The target is a bacterial protein annotated as a putative Se/S carrier protein-like domain-containing protein, and the sequence here may be just one domain of it. The site spans a helical face mixing nonpolar and charged side chains, the neighbouring strands and a loop.

Target: MDHLPLEKQERTLVFVLYSIHNVMKAEKVLRSQEVLFDTIPVPKEISADCGMAILVACDNRKRVRKMLENSGIDIKGIYLRTCGRYEKEND

Starting nanobody (VHH): QVQLVETGGGSVQAGDSLTLSCAASERIDSFNLIGWYRQVPGKEREPVAALLVSNGYTNYADSVEGRFTISRDNAKNTMYLRMSSLKPEDTAVYYCAAMGFDDGFDVYFYWGQGTQVTVSS

Backbone model:
Amino acid sequence: MDHLPLEKQERTLVFVLYSIHNVMKAEKVLRSQEVLFDTIPVPKEISADCGMAILVACDNRKRVRKMLENSGIDIKGIYLRTCGRYEKEND
Amino acid sequence: QVQLVETGGGSVQAGDSLTLSCAASERIDSFNLIGWYRQVPGKEREPVAALLVSNGYTNYADSVEGRFTISRDNAKNTMYLRMSSLKPEDTAVYYCAAMGFDDGFDVYFYWGQGTQVTVSS
């Protein structure tokens, strides 16, 4: 496991959820399936509130989206993080 | 039963600083997330600051970013909210909160009884 920590990778995905409750539930789901993730403050470019978001590697996009949806956790948005910039992905 | 007790509220002038304390009956590091909320009469309680216990990351409502700081002292089982450059719009009852899981997906919130902060212009 010689990978950089997710926050240091040049391209990652930020899953923004609707509440801290849902972030905590998402952590539990992802941990149960051994998906590598970090929980980070929601970037202010994305949201003005004090929420948290889920950071994952780009190659886990489909897996993570499906896992959260199957667990009843609605996703507010998915953002591609590239070199400190955020681009919202279309549904 | 977890008990949280806020202290440090009061009346101050715009531009002043104030630090709220929240003593917990259990270890702060036994929770998943700690935070501060506030409530203006007639409105819903809103989050002000959050601290993720596992890694220490913090976040703040945009309206208080750069002015408020959440922190903790695990040895004293106490969390804090340091508030600076206070504005009349910060007037509210402030609640500390600690959050963890019971079994399954249920998130349990523990709340203090609240402390009033009043900021006069």
């Amino acid at each position: 496991m010689d990978h950089l920590p997710l926050e240091k990778q040049e391209r990652t995905l930020v899953f923004v959820l609707y509440s801290i409750h849902n972030v905590m539930k998402a952590e539990k789901v992802l941990r149960s399936q051994e998906v590598l993730f970090d929980t980070i403050p929601v970037p202010k470019e994305i949201s003005a509130d004090c929420g948290m978001a889920i950071l994952v590697a780009c190659d886990n996009r489909k897996r993570v989206r499906k896992m959260l949806e199957n667990s009843g956790i609605d996703i507010k948005g998915i953002y591609l993080r590239t070199c400190g910039r955020y681009e919202k992905e279309n549904d | 039963q977890v008990q949280l007790v806020e202290t440090g509220g009061g009346s101050v002038q715009a531009g002043d600083s104030l630090t709220l304390s929240c003593a917990a009956s259990e270890r702060i590091d036994s929770f998943n997330l700690i935070g501060w909320y506030r409530q203006v009469p007639g409105k819903e309680r809103e989050p002000v600051a959050a601290l993720l216990v596992s890694n220490g990351y913090t976040n703040y409502a945009d309206s208080v970013e750069g002015r408020f700081t959440i922190s903790r002292d695990n040895a004293k089982n106490t969390m804090y909210l340091r508030m600076s450059s206070l504005k009349p719009e910060d007037t509210a009852v402030y609640y500390c909160a600690a959050m963890g899981f019971d079994d399954g997906f249920d998130v349990y919130f523990y709340w203090g009884q609240g402390t009033q902060v009043t900021v006069s212009s």

All structures and outcomes here come from a prediction model, with nothing measured at the bench. Residues are numbered sequentially along each chain, not by an antibody scheme.

## Variant 1: L33Q

L33Q makes a poorer predicted binder than the starting design, which is the initial running best. Leu33 in CDR1 rests against the target's Ile20, and with glutamine the model finds no reliable binding arrangement. A polar amide probably suits this hydrophobic neighbour poorly.

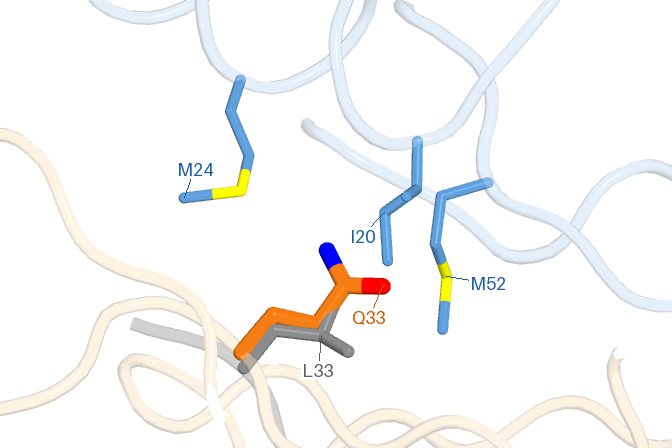
L33Q beside target Ile20, Met24 and Met52, with the old side chain in gray, the new one in orange and target residues in blue. These views use one predicted model apiece and draw its polar contacts as dashes; the description keeps to bonds found in a majority of the models.

## Variant 2: F101P

The predicted effect of F101P is negative. Phe101 in CDR3 lies across Met24, Lys25 and Lys28 of the target helix, while the proline variant cannot be placed with confidence. Losing the ring and constraining the loop backbone could both contribute.

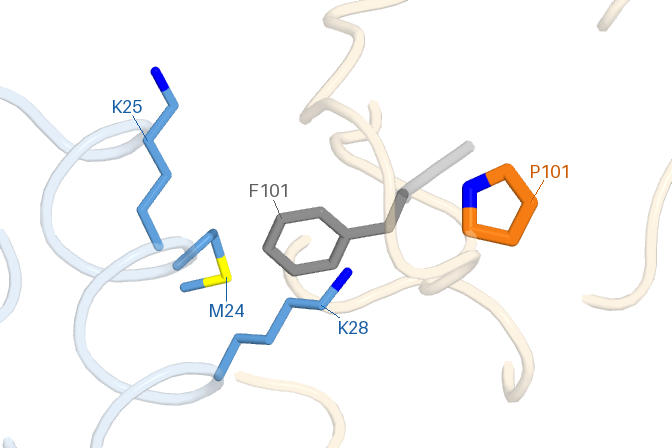
F101P with target Met24, Lys25 and Lys28.

## Variant 3: Y57R

With Y57R, the nanobody is less likely to bind, by the model. Tyr57 in CDR2 hydrogen bonds to target Glu7 and sits against Ile40 and Pro41. Arginine could in principle pair with the glutamate, but the docking becomes uncertain, suggesting that the ring's fit matters.

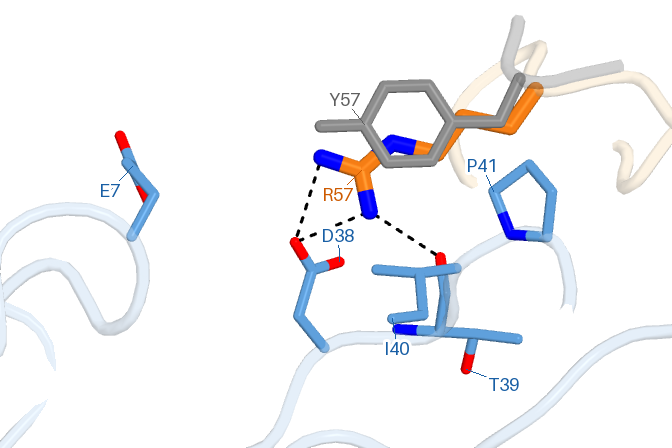
Y57R near target Glu7, Ile40 and Pro41.

## Variant 4: T58S

T58S is neutral in the prediction and is not kept. Thr58 in CDR2 only grazes target Pro41 and Met52, and serine still brushes Pro41, so the missing methyl group seems to matter little.

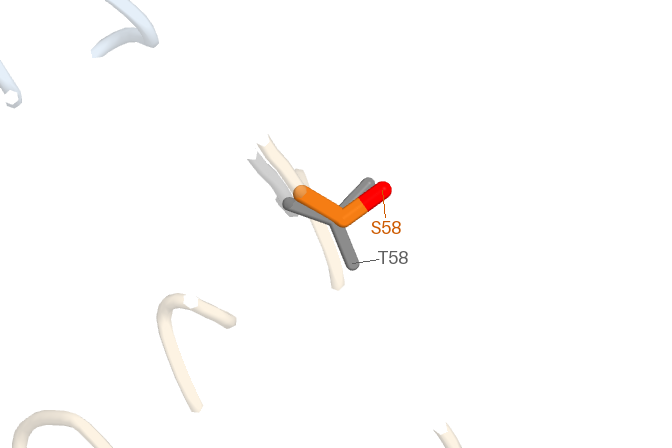
T58S, with no target residue near enough to draw.

## Variant 5: N59P+F101Y

Together, N59P+F101Y give a poorer predicted binder, with no dependable complex. Asn59 in CDR2 contacts target Pro41 and Cys50 and hydrogen bonds to Lys44 and the Gly51 backbone. Proline cannot replace that amide, while tyrosine adds a hydroxyl to the CDR3 ring facing the helix. Either mutation could be responsible.

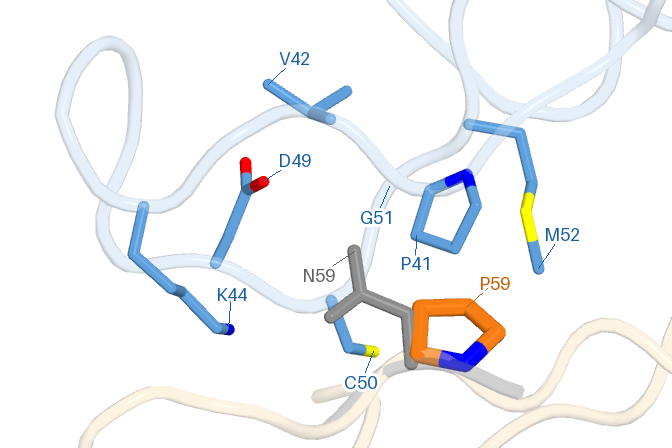
N59P laid onto the earlier design's pose, near target Pro41, Lys44, Cys50 and Gly51.

## Variant 6: F109D

F109D has a positive predicted effect and joins the running best. Phe109 in CDR3 leans against target His21, whereas aspartate forms a hydrogen bond with it. The histidine ring can donate to a carboxylate, which plausibly makes this a better match than nonpolar contact alone.

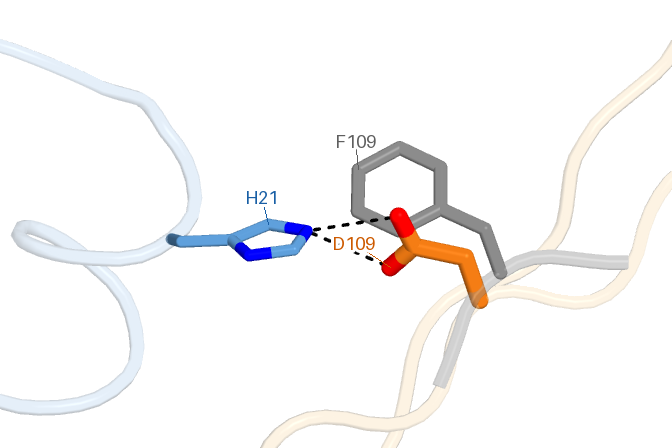
F109D beside target His21.

## Variant 7: A50S

By the model, A50S leaves the nanobody far less likely to bind. Ala50 in CDR2 is just within reach of target Cys50 and Met52, and the serine variant has no convincing placement. Such light contact hardly explains the drop, though burying an unpartnered hydroxyl among nonpolar groups may be costly.

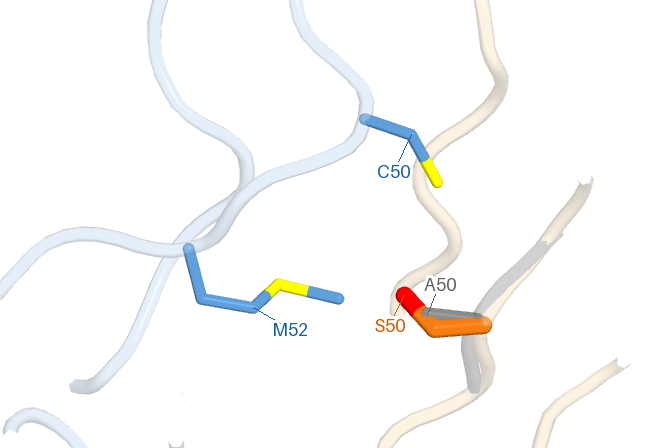
A50S overlaid on the earlier design's pose, with target Cys50 and Met52.

## Variant 8: F101H

F101H yields a much poorer predicted binder, and the model no longer settles on a complex. Histidine keeps a flat ring in CDR3, but a smaller, more polar one. Target Met24 and the hydrocarbon stems of Lys25 and Lys28 appear to prefer phenylalanine's broad nonpolar face, consistent with the proline result.

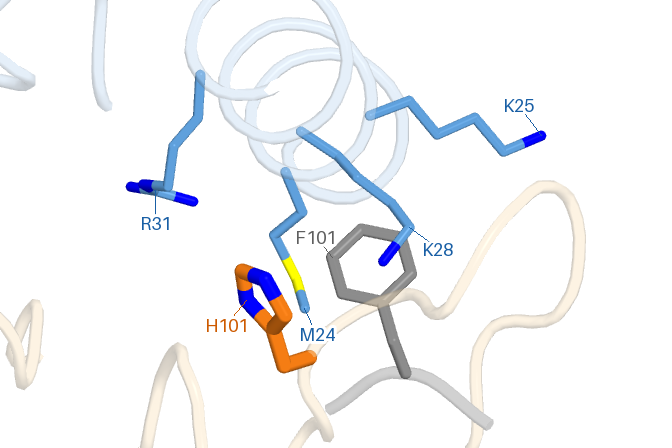
F101H with target Met24, Lys25, Lys28 and Arg31.

## Variant 9: L52F

For L52F, the predicted effect is negative. Leu52 in CDR2 meets target Thr39, and phenylalanine keeps that contact while also reaching Ile20, Val23, Glu27 and Met52. The added contacts do not explain the result, though the ring may crowd the space between helix and strand.

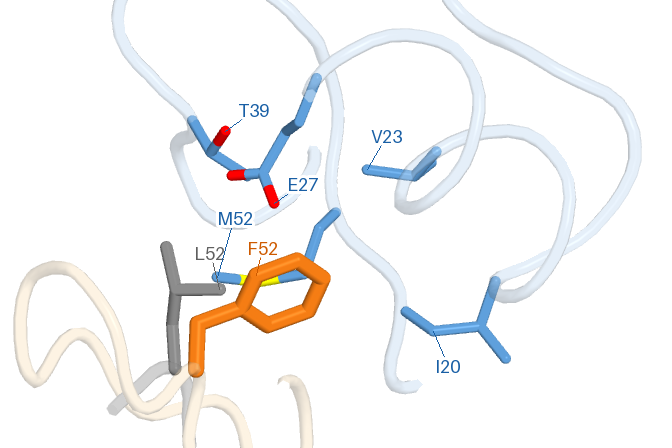
L52F among target Ile20, Val23, Glu27, Thr39 and Met52.

## Variant 10: G100E+D109Y

The CDR3 pair G100E+D109Y is far less likely to bind, by the model, and gives no trustworthy structure. Tyrosine removes the carboxylate that bonds to target His21. Glutamate adds charge and restricts the backbone where Gly100 only skims target Met24. This variant cannot separate the two effects.

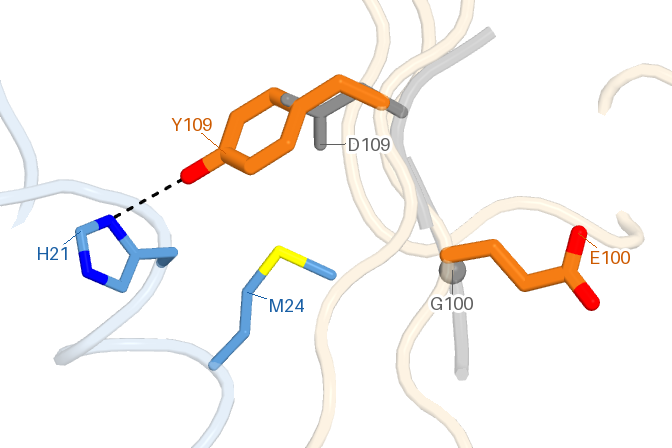
G100E and D109Y with target His21 and Met24.

## Variant 11: F105G

F105G is a poorer predicted binder than the running best. Phe105 in CDR3 lies along target Lys28, while glycine offers that residue only a backbone hydrogen bond. The bond from binder Asp109 to target His21 also disappears, so the extra flexibility may unsettle more of the loop.

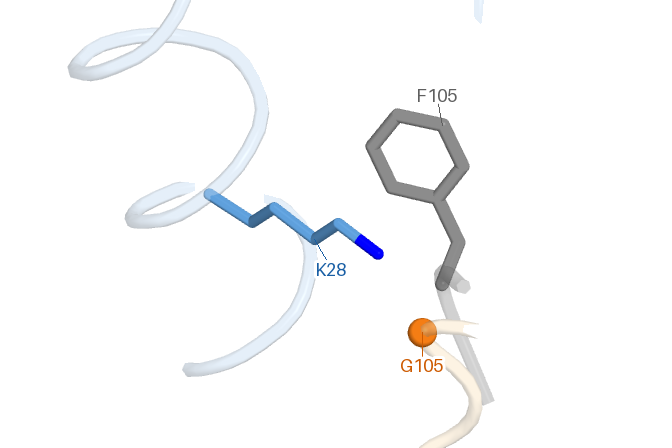
F105G beside target Lys28.

## Variant 12: L33Y

L33Y makes the nanobody more likely to bind, by the model, and is carried forward with F109D. Tyrosine preserves the contact with target Ile20, extends to Met24 and Met52, and hydrogen bonds to Glu27. Binder Met99 also picks up target His21. Unlike glutamine, tyrosine supplies a large nonpolar surface along with its polar tip, which seems to suit a hydrophobic patch edged by an acid.

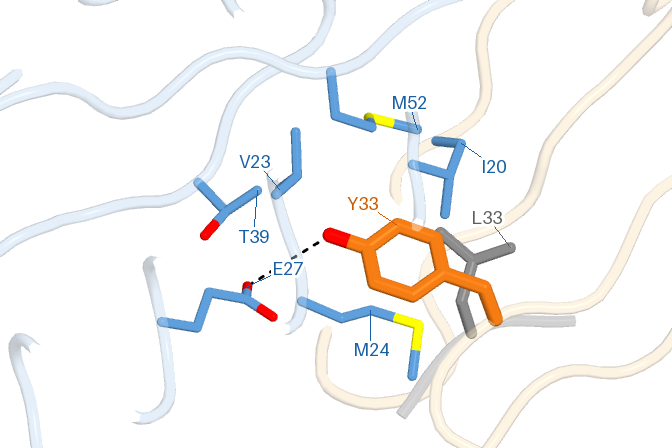
L33Y among target Ile20, Met24, Glu27 and Met52.

## Variant 13: G104D

G104D gives a better predicted binder and is kept. This CDR3 position loses its backbone hydrogen bond to target Lys28, which aspartate scarcely reaches. Elsewhere, binder Tyr33 settles against target Glu27, Tyr57 against Glu7, and Asn59 bonds to the Val42 backbone. Meanwhile, binder Met99 leaves target His21, and Phe105 leaves Lys25 and Val29. The local contacts do not explain the gain, which may reflect a broader reseating.

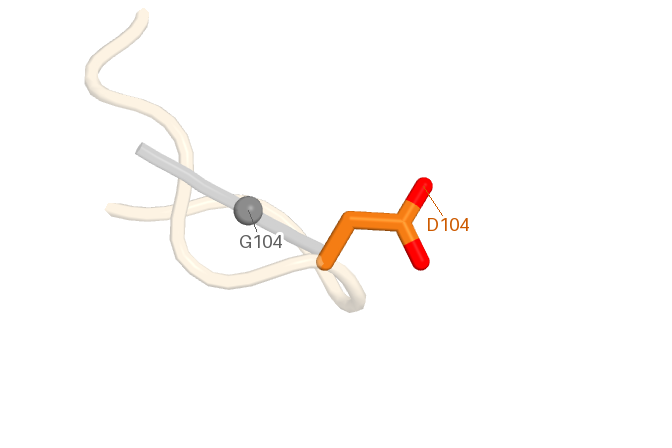
G104D, with no target residue close enough to show.

## Variant 14: Y57K+G100I

The predicted effect of Y57K+G100I is negative. Lys57 forms salt bridges with target Glu7 and Asp38 but gives up tyrosine's contacts with Ile40 and Pro41, while Ile100 remains marginal to target Met24. Despite gains at binder Asn55, Met99 and Phe101, Tyr33 loses its hold on target Met24 and Glu27. The result echoes Y57R, although G100I may share the blame.

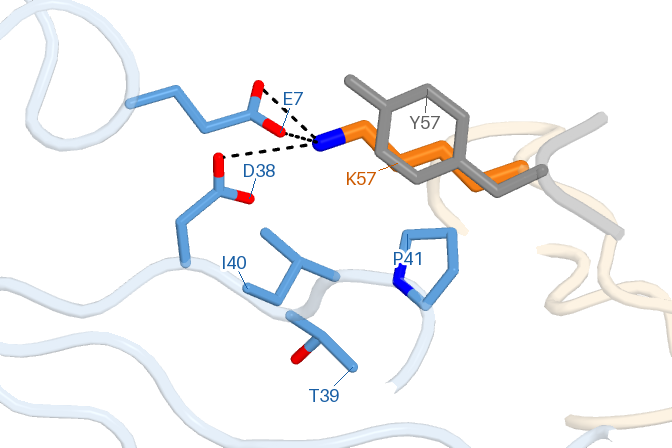
Y57K near target Glu7, Asp38, Ile40 and Pro41.

## Variant 15: A50I+G100E

A50I+G100E is more likely to bind, by the model, and both mutations enter the running best. Where alanine hardly reached the target, Ile50 fits against its Ile20, Cys50 and Met52. Glu100, like glycine, only brushes target Met24. Filling a hydrophobic gap is the likely explanation, but neither mutation is tested alone. Since G100E is tolerated here, D109Y becomes the stronger suspect in variant 10.

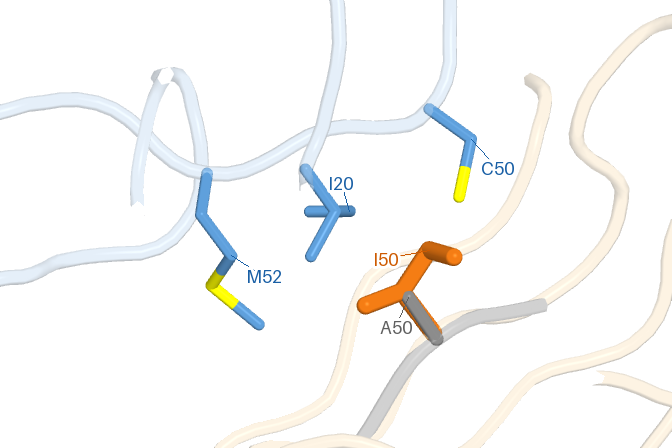
A50I with target Ile20, Cys50 and Met52.

## Variant 16: M99E

M99E leaves predicted binding about the same, so Met99 stays in CDR3. Both side chains contact target Ile20 and Met24, perhaps because glutamate's methylene groups can stand in for methionine's.

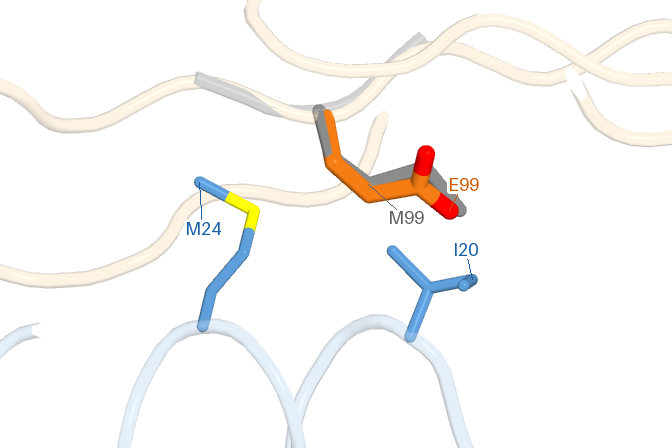
M99E beside target Ile20 and Met24.

## Variant 17: I50W

I50W has a strongly negative predicted effect. Tryptophan still meets target Ile20 and Cys50 but loses Met52. Binder Met99 regains target His21, yet Glu65 loses its salt bridge to Lys44, Val107 its contact with Lys25, and Asp109 its bond to His21. Such scattered losses suggest that an oversized ring shifts the whole nanobody.

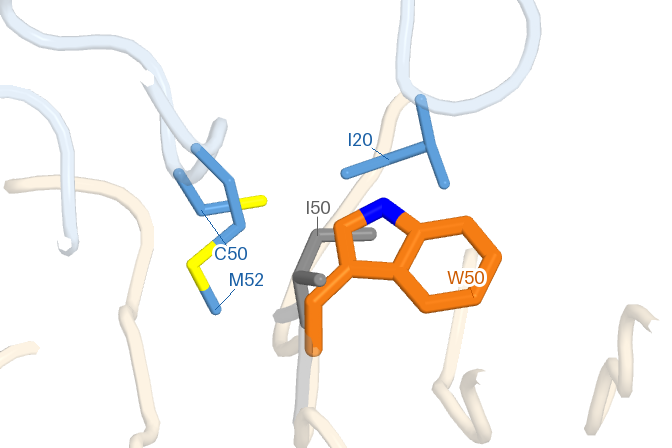
I50W with target Ile20, Cys50 and Met52.

## The final design and what the target wants

The overall best is variant 15, carrying L33Y+A50I+G100E+G104D+F109D. It is a far better predicted binder than the start, with a confidently modelled interface.

Final sequence: QVQLVETGGGSVQAGDSLTLSCAASERIDSFNYIGWYRQVPGKEREPVAILLVSNGYTNYADSVEGRFTISRDNAKNTMYLRMSSLKPEDTAVYYCAAMEFDDDFDVYDYWGQGTQVTVSS

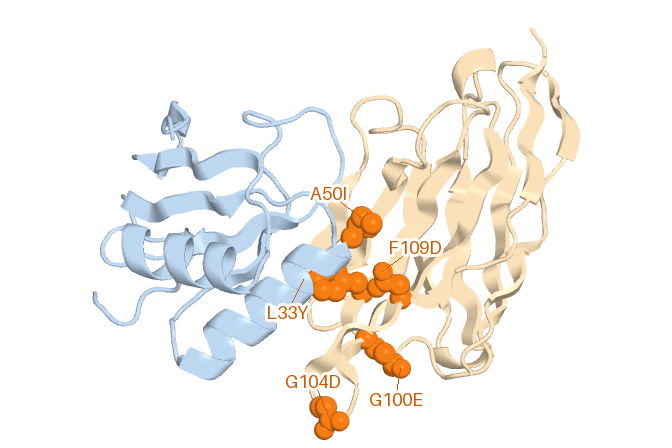
The final complex, with the target in pale blue, the binder in pale orange and side chains that differ from the start as orange spheres.

The predictions favor well-fitted nonpolar cover for target Ile20, Met24, Cys50 and Met52. On the binder, that means a medium-sized hydrophobic residue such as isoleucine at 50, phenylalanine at 101 and 105 along the helix, and tyrosine at 33 and 57, where each ring covers nonpolar surface and each hydroxyl can reach a target glutamate.

Around this core, they favor polar partners: binder Asp109 for target His21, and Asn59, Asp62 and Glu65 for target Lys44. Binder Asp106 pairs with target Lys28, and aspartate is preferred to glycine at 104, probably for indirect reasons.

The predictions argue against serine or tryptophan at binder position 50, glutamine at 33, phenylalanine at 52, a positive charge in place of Tyr57, and removal of the phenyl rings at 101 and 105. Extra contact appears to help only when the side chain's size and polarity suit the space.